# Interface mutations in a minibinder against a Bradyrhizobium nuclease-like protein

Target, a PD-(D/E)XK nuclease-like domain-containing protein from Bradyrhizobium: MLGGSPERSLIWKDPRGFWKKARPDEIPNDSGDFVDLKSTNSVLYRDTQRSIIDYGYHQQGAMVMEGARALGIPASSFTLLWVESKRPHCVRAQTLKDEDLARGAALNELAAKTFWQCFQSGVWPGPGDDRADAEYVDLPDWYRQSVDDRIKLELREAA

Starting binder, 64 residues: MEFIVQKMTKEDLEYARKQVKAASKWYEEYKDYADELSEKSKLLYRVVKTPIPDEMSEFLEENE

Predicted complex (target, then binder):
């Protein structure tokens, strides 16, 4: 895919004692400027923003930067190199700002804390895990409307 | 497959195996419920569902 160093997995130890991994597309030489190739349907700016959020590329970048630093590899920036999968195959390079890498790192830290808690306790989350009690359920709008319409009809006829 | 790894003791290797096993078990048991997880648990799922567990498993097998 990219010229230079082959894909490598970075493996390092979290301060809590468990192991973390990241797999950058390429290890930069001395620059610390990581570049990750991403295939996409669209390189339009708003679509790239959505893809970053949906796939967690700011989290990926933050994890790569953390791993590189833990392993003594220079880490300065993380750039997404987008390539459209279909015509016209436009290319766009976007470097994540440090503040958004920091947001990714914060999300990764929340995940790491959750992982650690689960791993230590043996208790792992399932559906509705953010609730202690029963939740309310809404019936679908189409059903609610059908009942409301029927009740209106019955009331008119009774009148 | 190439790895750049912080030095692991024998105990570290066994710990990593337990870790991968636990993460993989949860992933396999709950993957059909991913959309119904809380936002906190979706962050965990994102980390666990990546190919990270598979690559770590390969590393651990190579270092048995």
């Amino acid at each position: 895919m990219l010229g230079g160093s082959p894909e490598r997995s970075l493996i390092w130890k979290d301060p809590r004692g468990f192991w973390k991994k990241a797999r950058p597309d390429e290890i930069p030489n001395d620059s610390g400027d990581f570049v990750d190739l991403k295939s996409t349907n669209s390189v339009l700016y708003r679509d790239t923003q959505r893809s970053i959020i949906d796939y967690g590329y700011h989290q990926q970048g933050a994890m790569v930067m953390e791993g590189a630093r833990a392993l003594g590899i220079p880490a300065s920036s993380f750039t997404l190199l987008w390539v459209e999968s279909k015509r016209p195959h436009c290319v766009r390079a976007q470097t994540l700002k440090d503040e958004d890498l920091a947001r990714g790192a914060a999300l990764n830290e929340l995940a790491a804390k959750t992982f650690w808690q689960c791993f230590q306790s043996g208790v792992w989350p399932g559906p509705g895990d953010d609730r202690a009690d029963a939740e309310y359920v809404d019936l679908p709008d189409w059903y609610r409307q059908s009942v409301d319409d029927r009740i209106k009809l019955e009331l008119r006829e009774a009148a | 497959m190439e790895f750049i790894v912080q030095k692991m003791t024998k105990e570290d290797l066994e710990y990593a195996r337990k870790q991968v096993k636990a993460a993989s078990k949860w992933y396999e048991e709950y993957k059909d419920y991913a959309d119904e997880l809380s936002e906190k648990s979706k962050l965990l799922y994102r980390v666990v569902k990546t190919p990270i567990p598979d690559e770590m498993s390969e590393f651990l097998e190579e270092n048995e």

The site includes a target strand around Ile11, an aromatic patch (Phe18, Trp19, Phe115 and Phe119), a helical face around Ala111 and a loop running from Trp124 to Asp130. The binder lays its N-terminal strand alongside the target strand and covers the rest with helices and loops. All structures and binding effects described here are computational predictions, with no experimental measurements behind them.

Mutations always refer to the binder. Each variant is compared with the parent sequence, the best design up to that point.

## The first helix and the paired strand

The first variant combines Lys18→Arg and Tyr33→His. Lys18 grazes target Phe119, and Tyr33 rests on target Pro127. After these mutations, the predicted affinity is lower. Arg18 remains peripheral, His33 finds no stable partner, and the binder's Leu37 and Ser38 lose contacts with the target loop. A looser hold on that loop may be responsible, though neither mutation is tested alone.

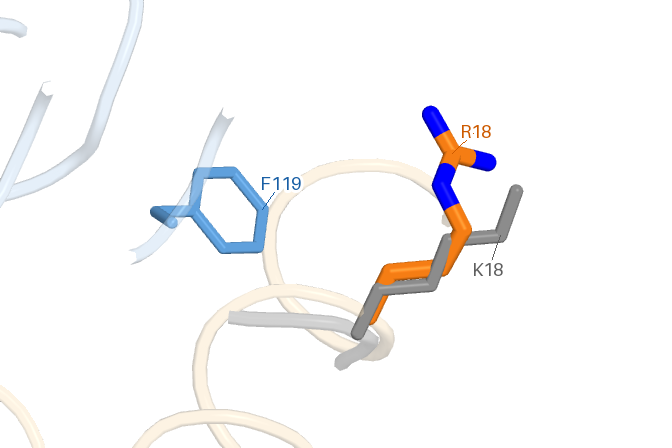
Lys18→Arg beside target Phe119, with the old side chain in gray, the new one in orange and target residues in blue. In every panel, a dashed line is a polar contact in that particular model; a bond that most other predictions lack is treated as absent in the text.

Ile4→Lys alters a strand residue that lies against target Arg8, Leu10, Leu71 and Ile73. The model suggests that this mutation would compromise binding. Lys4 keeps the backbone hydrogen bonds to target Ser9 and Ile11 and reaches Ile27, but leaves Leu71 and Ile73. Its positive charge, close to Arg8, is probably a poor match for this largely hydrophobic spot.

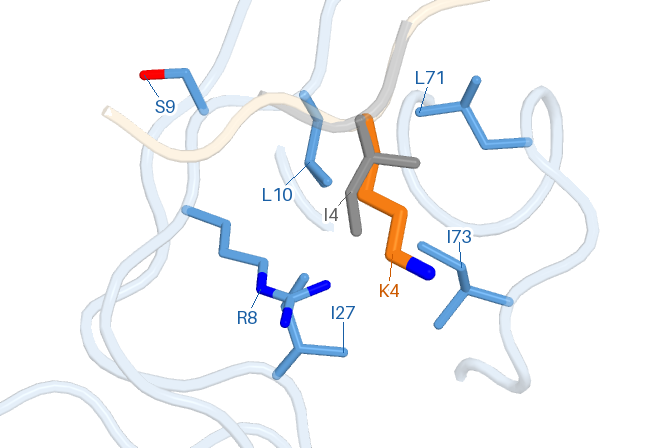
Ile4→Lys among target Arg8, Leu10, Ile27, Leu71 and Ile73.

Ile4→Gln changes the same position, together with Leu43→Asp, whose leucine contacts target Leu107 and Leu110. The pair is predicted to leave the binder binding much less tightly. The side chain of Gln4 retains only target Ile73, and Asp43 only Leu107. Both put polar groups on nonpolar surfaces, where the cost of shedding water is probably not repaid.

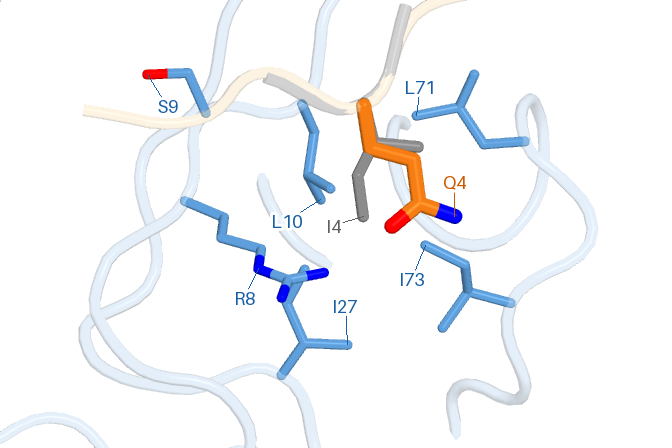
Ile4→Gln with target Arg8, Leu10, Leu71 and Ile73.

## The helical face and its surroundings

Leu43→Ile replaces the same leucine, over target Leu107 and Leu110, with its isomer. The modelled interaction loses strength against the parent sequence. Ile43 keeps Leu107 but trades Leu110 for Ala111. Hydrophobicity hardly changes, so shape may matter here: isoleucine branches closer to the backbone and is less suited to a helix.

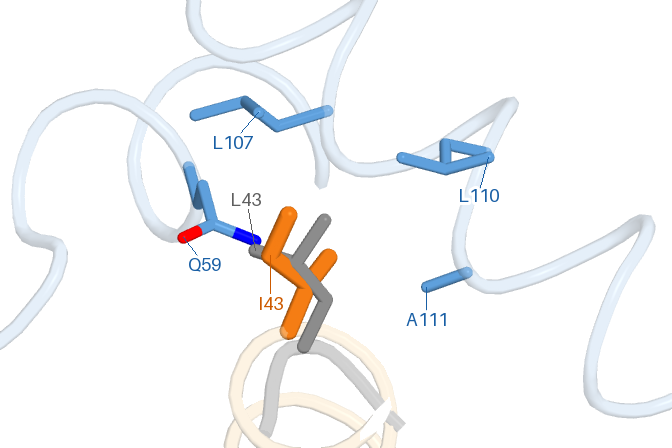
Leu43→Ile near target Leu107, Leu110 and Ala111.

The next variant carries Gln6→Tyr, Gln19→Asn and Arg46→His. Gln6 touches target Trp12 and Leu71 and hydrogen bonds to the backbone of Lys13 and Ala70. Gln19 sits in the aromatic patch, bonded to the backbone of target Trp19, while Arg46 bonds to target Gln59 and the Asp54 backbone. Against the parent sequence, this variant loses heavily on predicted affinity. The model cannot place it reliably. Disturbing several hydrogen-bonding side chains at once is a plausible cause, but their shares are unknown.

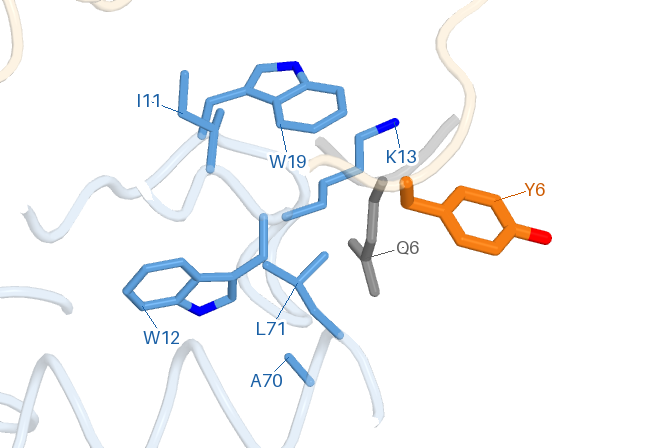
Gln6→Tyr with target Trp12, Lys13, Ala70 and Leu71.

Val5→Leu and Leu43→Tyr enlarge residues that touch target Ile11 and the Leu107/Leu110 pair, respectively. After these mutations, the computed affinity is much lower. No dependable binding mode emerges, so there are no contacts to explain the result. A tyrosine ring may be too bulky at position 43, although Leu5 could also contribute.

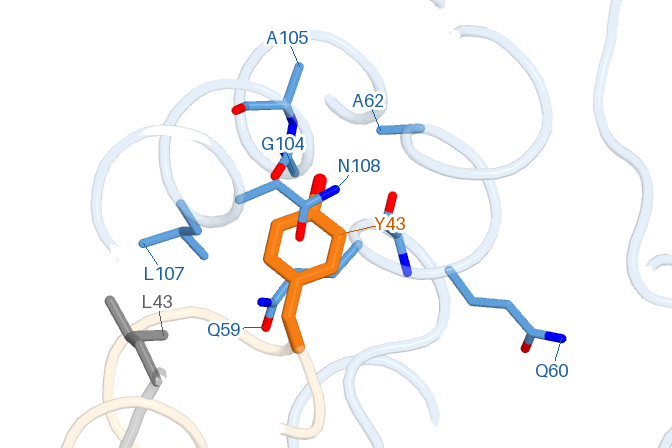
Leu43→Tyr, laid onto the parent's pose, near target Gln59, Gln60, Leu107 and Asn108.

## The loops and the edges of the site

Met8→Val, Glu36→Phe and Phe59→Val are made together. Met8 lies on target Trp19, Glu36 touches Pro127 and forms a backbone hydrogen bond with Gly128, and Phe59 covers Ile11. With these mutations, modelled binding would be severely compromised. Val8 and Phe36 only brush their partners, and Val59 has no lasting contact. The valines seem too short to cover Trp19 and Ile11, and the added ring offers little in return.

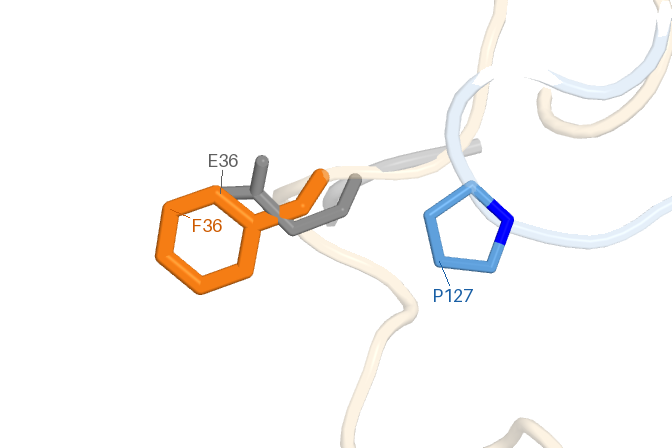
Glu36→Phe beside target Pro127.

Lys18→Asp changes the residue grazing target Phe119, and Glu55→Asp shortens one that hydrogen bonds to target Ser9 and forms salt bridges with Lys21 and Arg23. The pair is expected to leave the binder binding less tightly. Asp55 preserves these polar interactions but no longer packs against the two basic side chains, while Asp18 stays marginal. Glutamate's extra length may therefore be useful, though aspartate at either position could also unsettle the binder's fold.

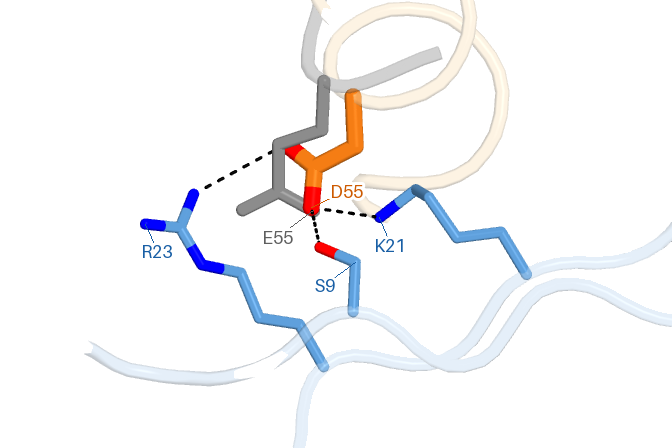
Glu55→Asp with target Ser9, Lys21 and Arg23.

Ser41→Gly removes a side chain that touches target Pro125 and hydrogen bonds to Asp129. The predicted interaction gains strength over the parent sequence. Gly41 itself makes little contact, but the binder's Leu37 now reaches target Pro125 and its Leu43 reaches Ala111. The freed space may let the binder settle closer, outweighing the lost hydrogen bonding. Gly41 is carried forward.

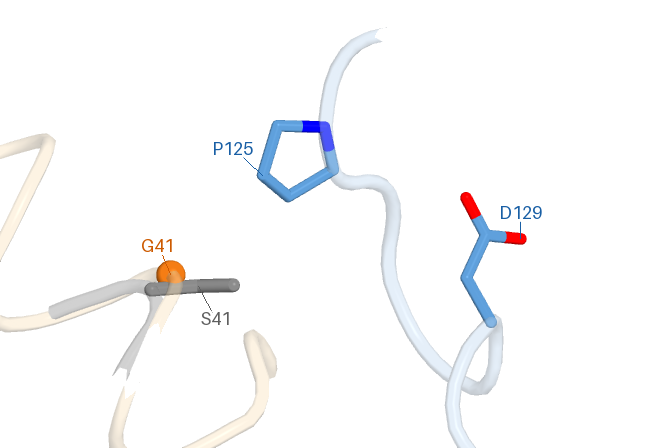
Ser41→Gly beside target Pro125 and Asp129.

## The strand and the aromatic contacts

Ile4→Lys is paired with Trp26→Phe. Ile4 still occupies its hydrophobic spot, while Trp26 lies on target Trp124 and Pro125 and hydrogen bonds to the Pro125 backbone. Against the parent sequence, the variant loses on computed affinity. Lys4 again leaves target Leu71 and Ile73, and Phe26 keeps the packing without the hydrogen bond. Either loss could contribute.

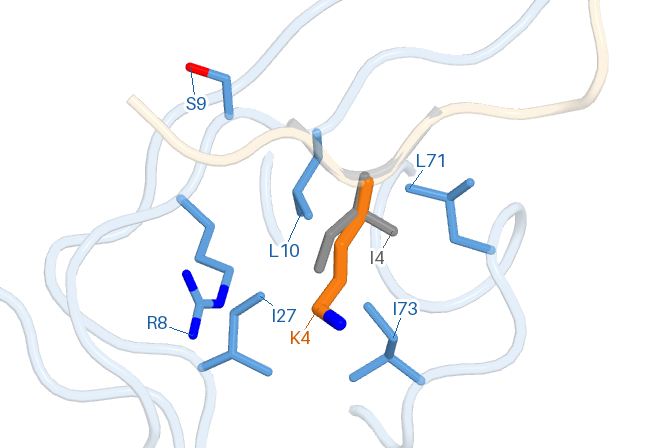
Ile4→Lys with target Leu10, Ile27, Leu71 and Ile73.

Gln19→Asn, Gly41→Ser and Val48→Pro come next. Gln19 is bonded into the aromatic patch, whereas Gly41 and Val48 only skim target Pro125 and Phe115. After these mutations, the predicted affinity is far lower, and the binder's placement is uncertain. Proline is likely to disrupt the second helix, asparagine may not reach the backbone of target Trp19, and serine undoes the earlier gain. These effects cannot be separated.

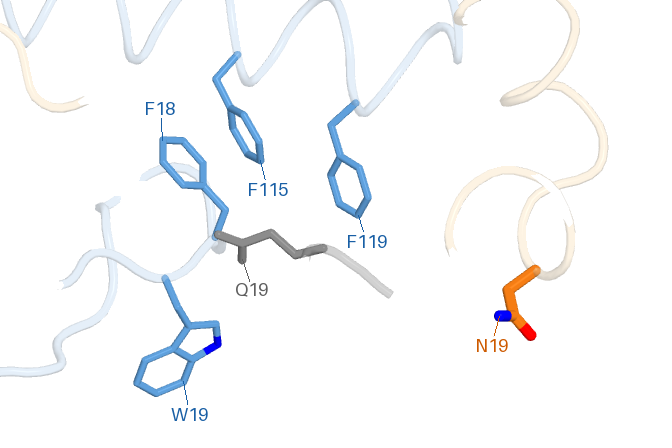
Gln19→Asn, laid onto the parent's pose, with target Phe18, Trp19, Phe115 and Phe119.

Ile4→Lys is now made alone on the Gly41 parent, where the isoleucine contacts target Arg8, Leu10, Leu71 and Ile73. Binding is predicted to be compromised. Lys4 shifts toward target Ile27 and sits near Arg8, as before, which supports a preference for an uncharged, hydrophobic side chain.

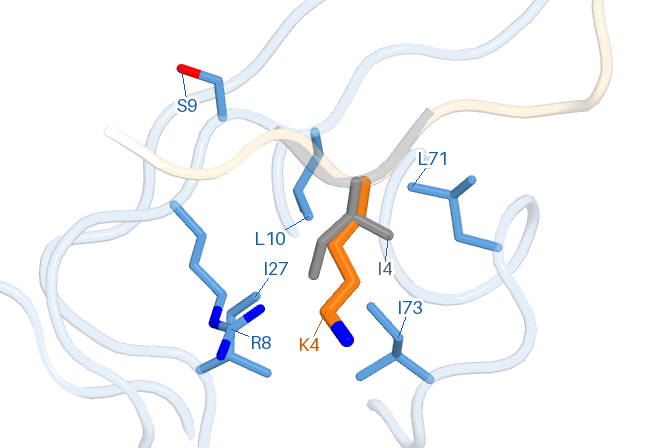
Ile4→Lys beside target Arg8, Leu10, Ile27, Leu71 and Ile73.

Trp26→Phe is also made alone, replacing the indole that lies on target Trp124 and Pro125. In the model, it leaves the binder binding less tightly. Phe26 touches both residues but has no ring NH to donate to the Pro125 backbone. That hydrogen bond is the likeliest reason to prefer tryptophan.

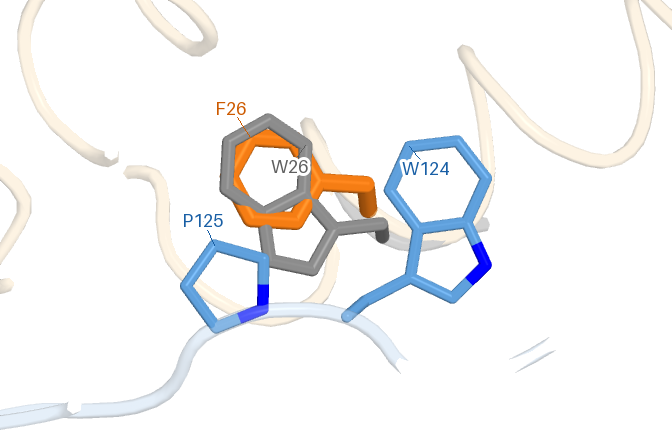
Trp26→Phe against target Trp124 and Pro125.

## The second helix and the strand

Glu39→Asp, Pro51→Val and Pro53→Ile alter residues with little part in the interface: Pro51 grazes target Lys21, and the others have no stable contact. The modelled interaction gains strength over the parent sequence. Val51 packs against target Lys20 and Met63 and forms a backbone hydrogen bond with Lys21, while the binder's Val48 and Ile52 reach target Phe115 and Phe18. Asp39 and Ile53 stay out of contact. Replacing proline frees a backbone NH and may let this segment fit better, but no single mutation is isolated. All three are carried forward.

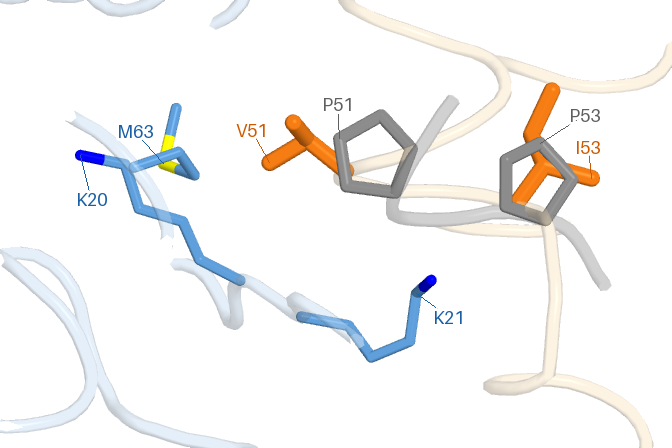
Pro51→Val and Pro53→Ile near target Lys20, Lys21 and Met63.

Ile4→Lys is combined with Val47→Phe. In this parent, Ile4 touches target Arg8, Leu10 and Ile73, and Val47 touches only Ala111. Against the parent sequence, the variant wins on predicted affinity. Phe47 reaches into a hydrophobic pocket formed by target Phe18, Met63, Ala111, Ala112 and Phe115. Lys4 keeps Ile73 but remains near the like charge of Arg8. Because Lys4 alone was unfavorable in earlier parents, the gain probably comes from filling the pocket. Both mutations are carried forward.

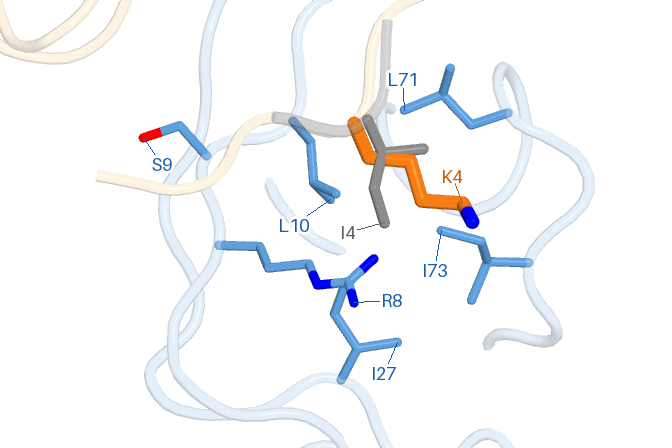
Ile4→Lys with target Arg8, Leu10 and Ile73.

Gln6→Asn shortens the residue that touches target Trp12, Trp19 and Leu71 and bonds to the Lys13 and Ala70 backbone, while Phe47→Leu replaces the ring in the pocket. After these mutations, the computed affinity is lower. Asn6 holds no stable contact, and the binder's Glu2 loses its bonds to target Arg8 and Ser9. Leu47 retains only target Ala111 and Phe115. Both replacements appear too small for their sites.

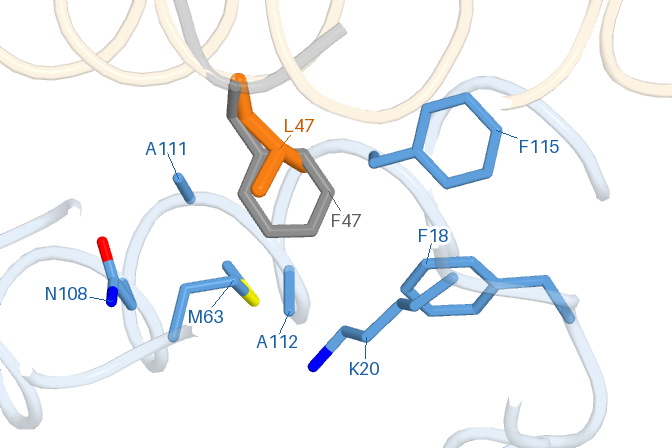
Phe47→Leu among target Phe18, Met63, Ala111, Ala112 and Phe115.

Gln6→Phe changes the same glutamine, alongside Met56→Val, whose methionine spans target Ile11 and Trp19. The model suggests that binding would be compromised. Phe6 touches only target Trp19, Val56 moves to Lys20, and the binder's Glu2 again loses its bonds. Glutamine's combination of reach and polarity may help secure the strand, although the loss at position 56 could matter too.

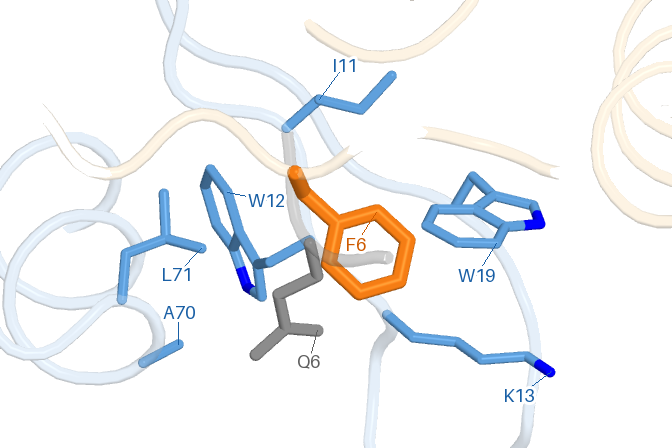
Gln6→Phe with target Trp12, Lys13, Trp19, Ala70 and Leu71.

## The rim of the interface

Tyr33→Leu and Glu36→Lys lie by the target loop, where Tyr33 rests on Pro127 and Glu36 skims Pro127 and Gly128. The pair is predicted to leave the binder binding about as tightly. Leu33 loses its contact and Lys36 remains marginal, while the binder's Ser38 gains a hydrogen bond to target Asp129. The changes may offset one another, and the Tyr33 contact appears dispensable in this setting. The parent sequence is retained.

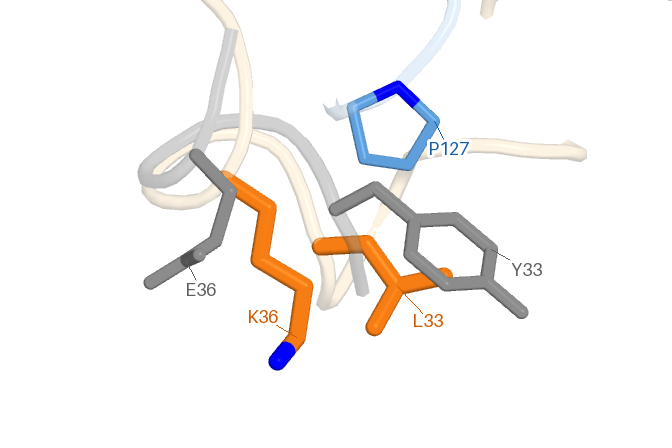
Glu36→Lys and Tyr33→Leu near target Pro127.

Lys18→Tyr and Lys40→Glu replace lysines that touch target Phe119 and Thr114, respectively. The modelled interaction keeps roughly the strength of the parent sequence. Both contacts persist, and Glu40 adds a hydrogen bond to Thr114. Such a bond may be worth little where water competes for it. Neither mutation is carried forward.

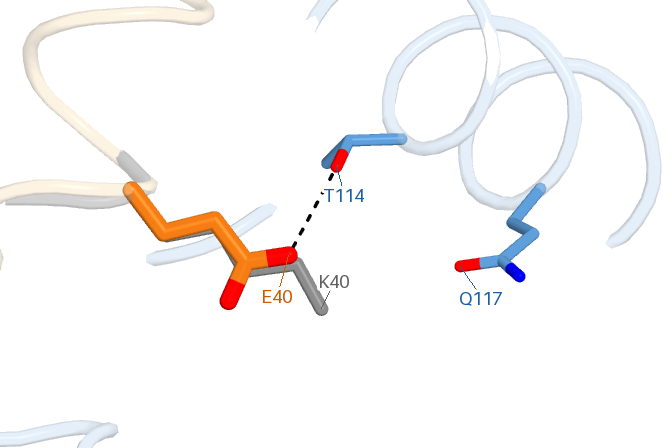
Lys40→Glu beside target Thr114 and Gln117.

## What the target favors

The best design carries Ile4→Lys, Glu39→Asp, Ser41→Gly, Val47→Phe, Pro51→Val and Pro53→Ile. It is predicted to bind far better than the starting binder, with a confidently modelled interface.

Final binder: MEFKVQKMTKEDLEYARKQVKAASKWYEEYKDYADELSDKGKLLYRFVKTVIIDEMSEFLEENE

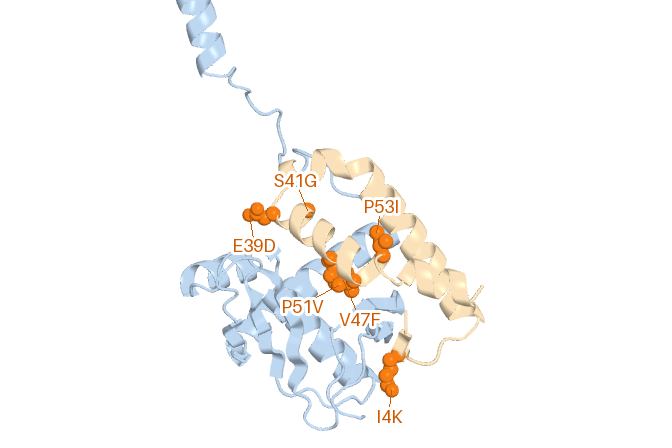
The final complex, with the target in pale blue, the binder in pale orange and side chains that differ from the start as orange spheres.

The predictions favor a binder that pairs its strand with target Ser9 and Ile11 and fills the pocket between Phe18, Met63 and Phe115 with a large hydrophobic side chain, here Phe47. On the binder, they also favor tryptophan at 26 for its hydrogen bond, leucine at 43 and glycine at 41. Position 4 appears to prefer isoleucine even though the final design has lysine, so restoring it is a reasonable but untested step.

Evidence from combined mutations supports glutamines at binder positions 6 and 19 that reach the target backbone, and a residue at 51 that can pair with target Lys21. It also supports keeping Arg46, Glu55 and the long hydrophobic side chains at 8, 56 and 59 that cover target Ile11 and Trp19. Rim positions 18, 33, 36 and 40 tolerate some substitutions. The predictions argue against polar groups on the hydrophobic patches, shortening side chains that bridge to the target, a bulky ring at 43 and proline within the second helix.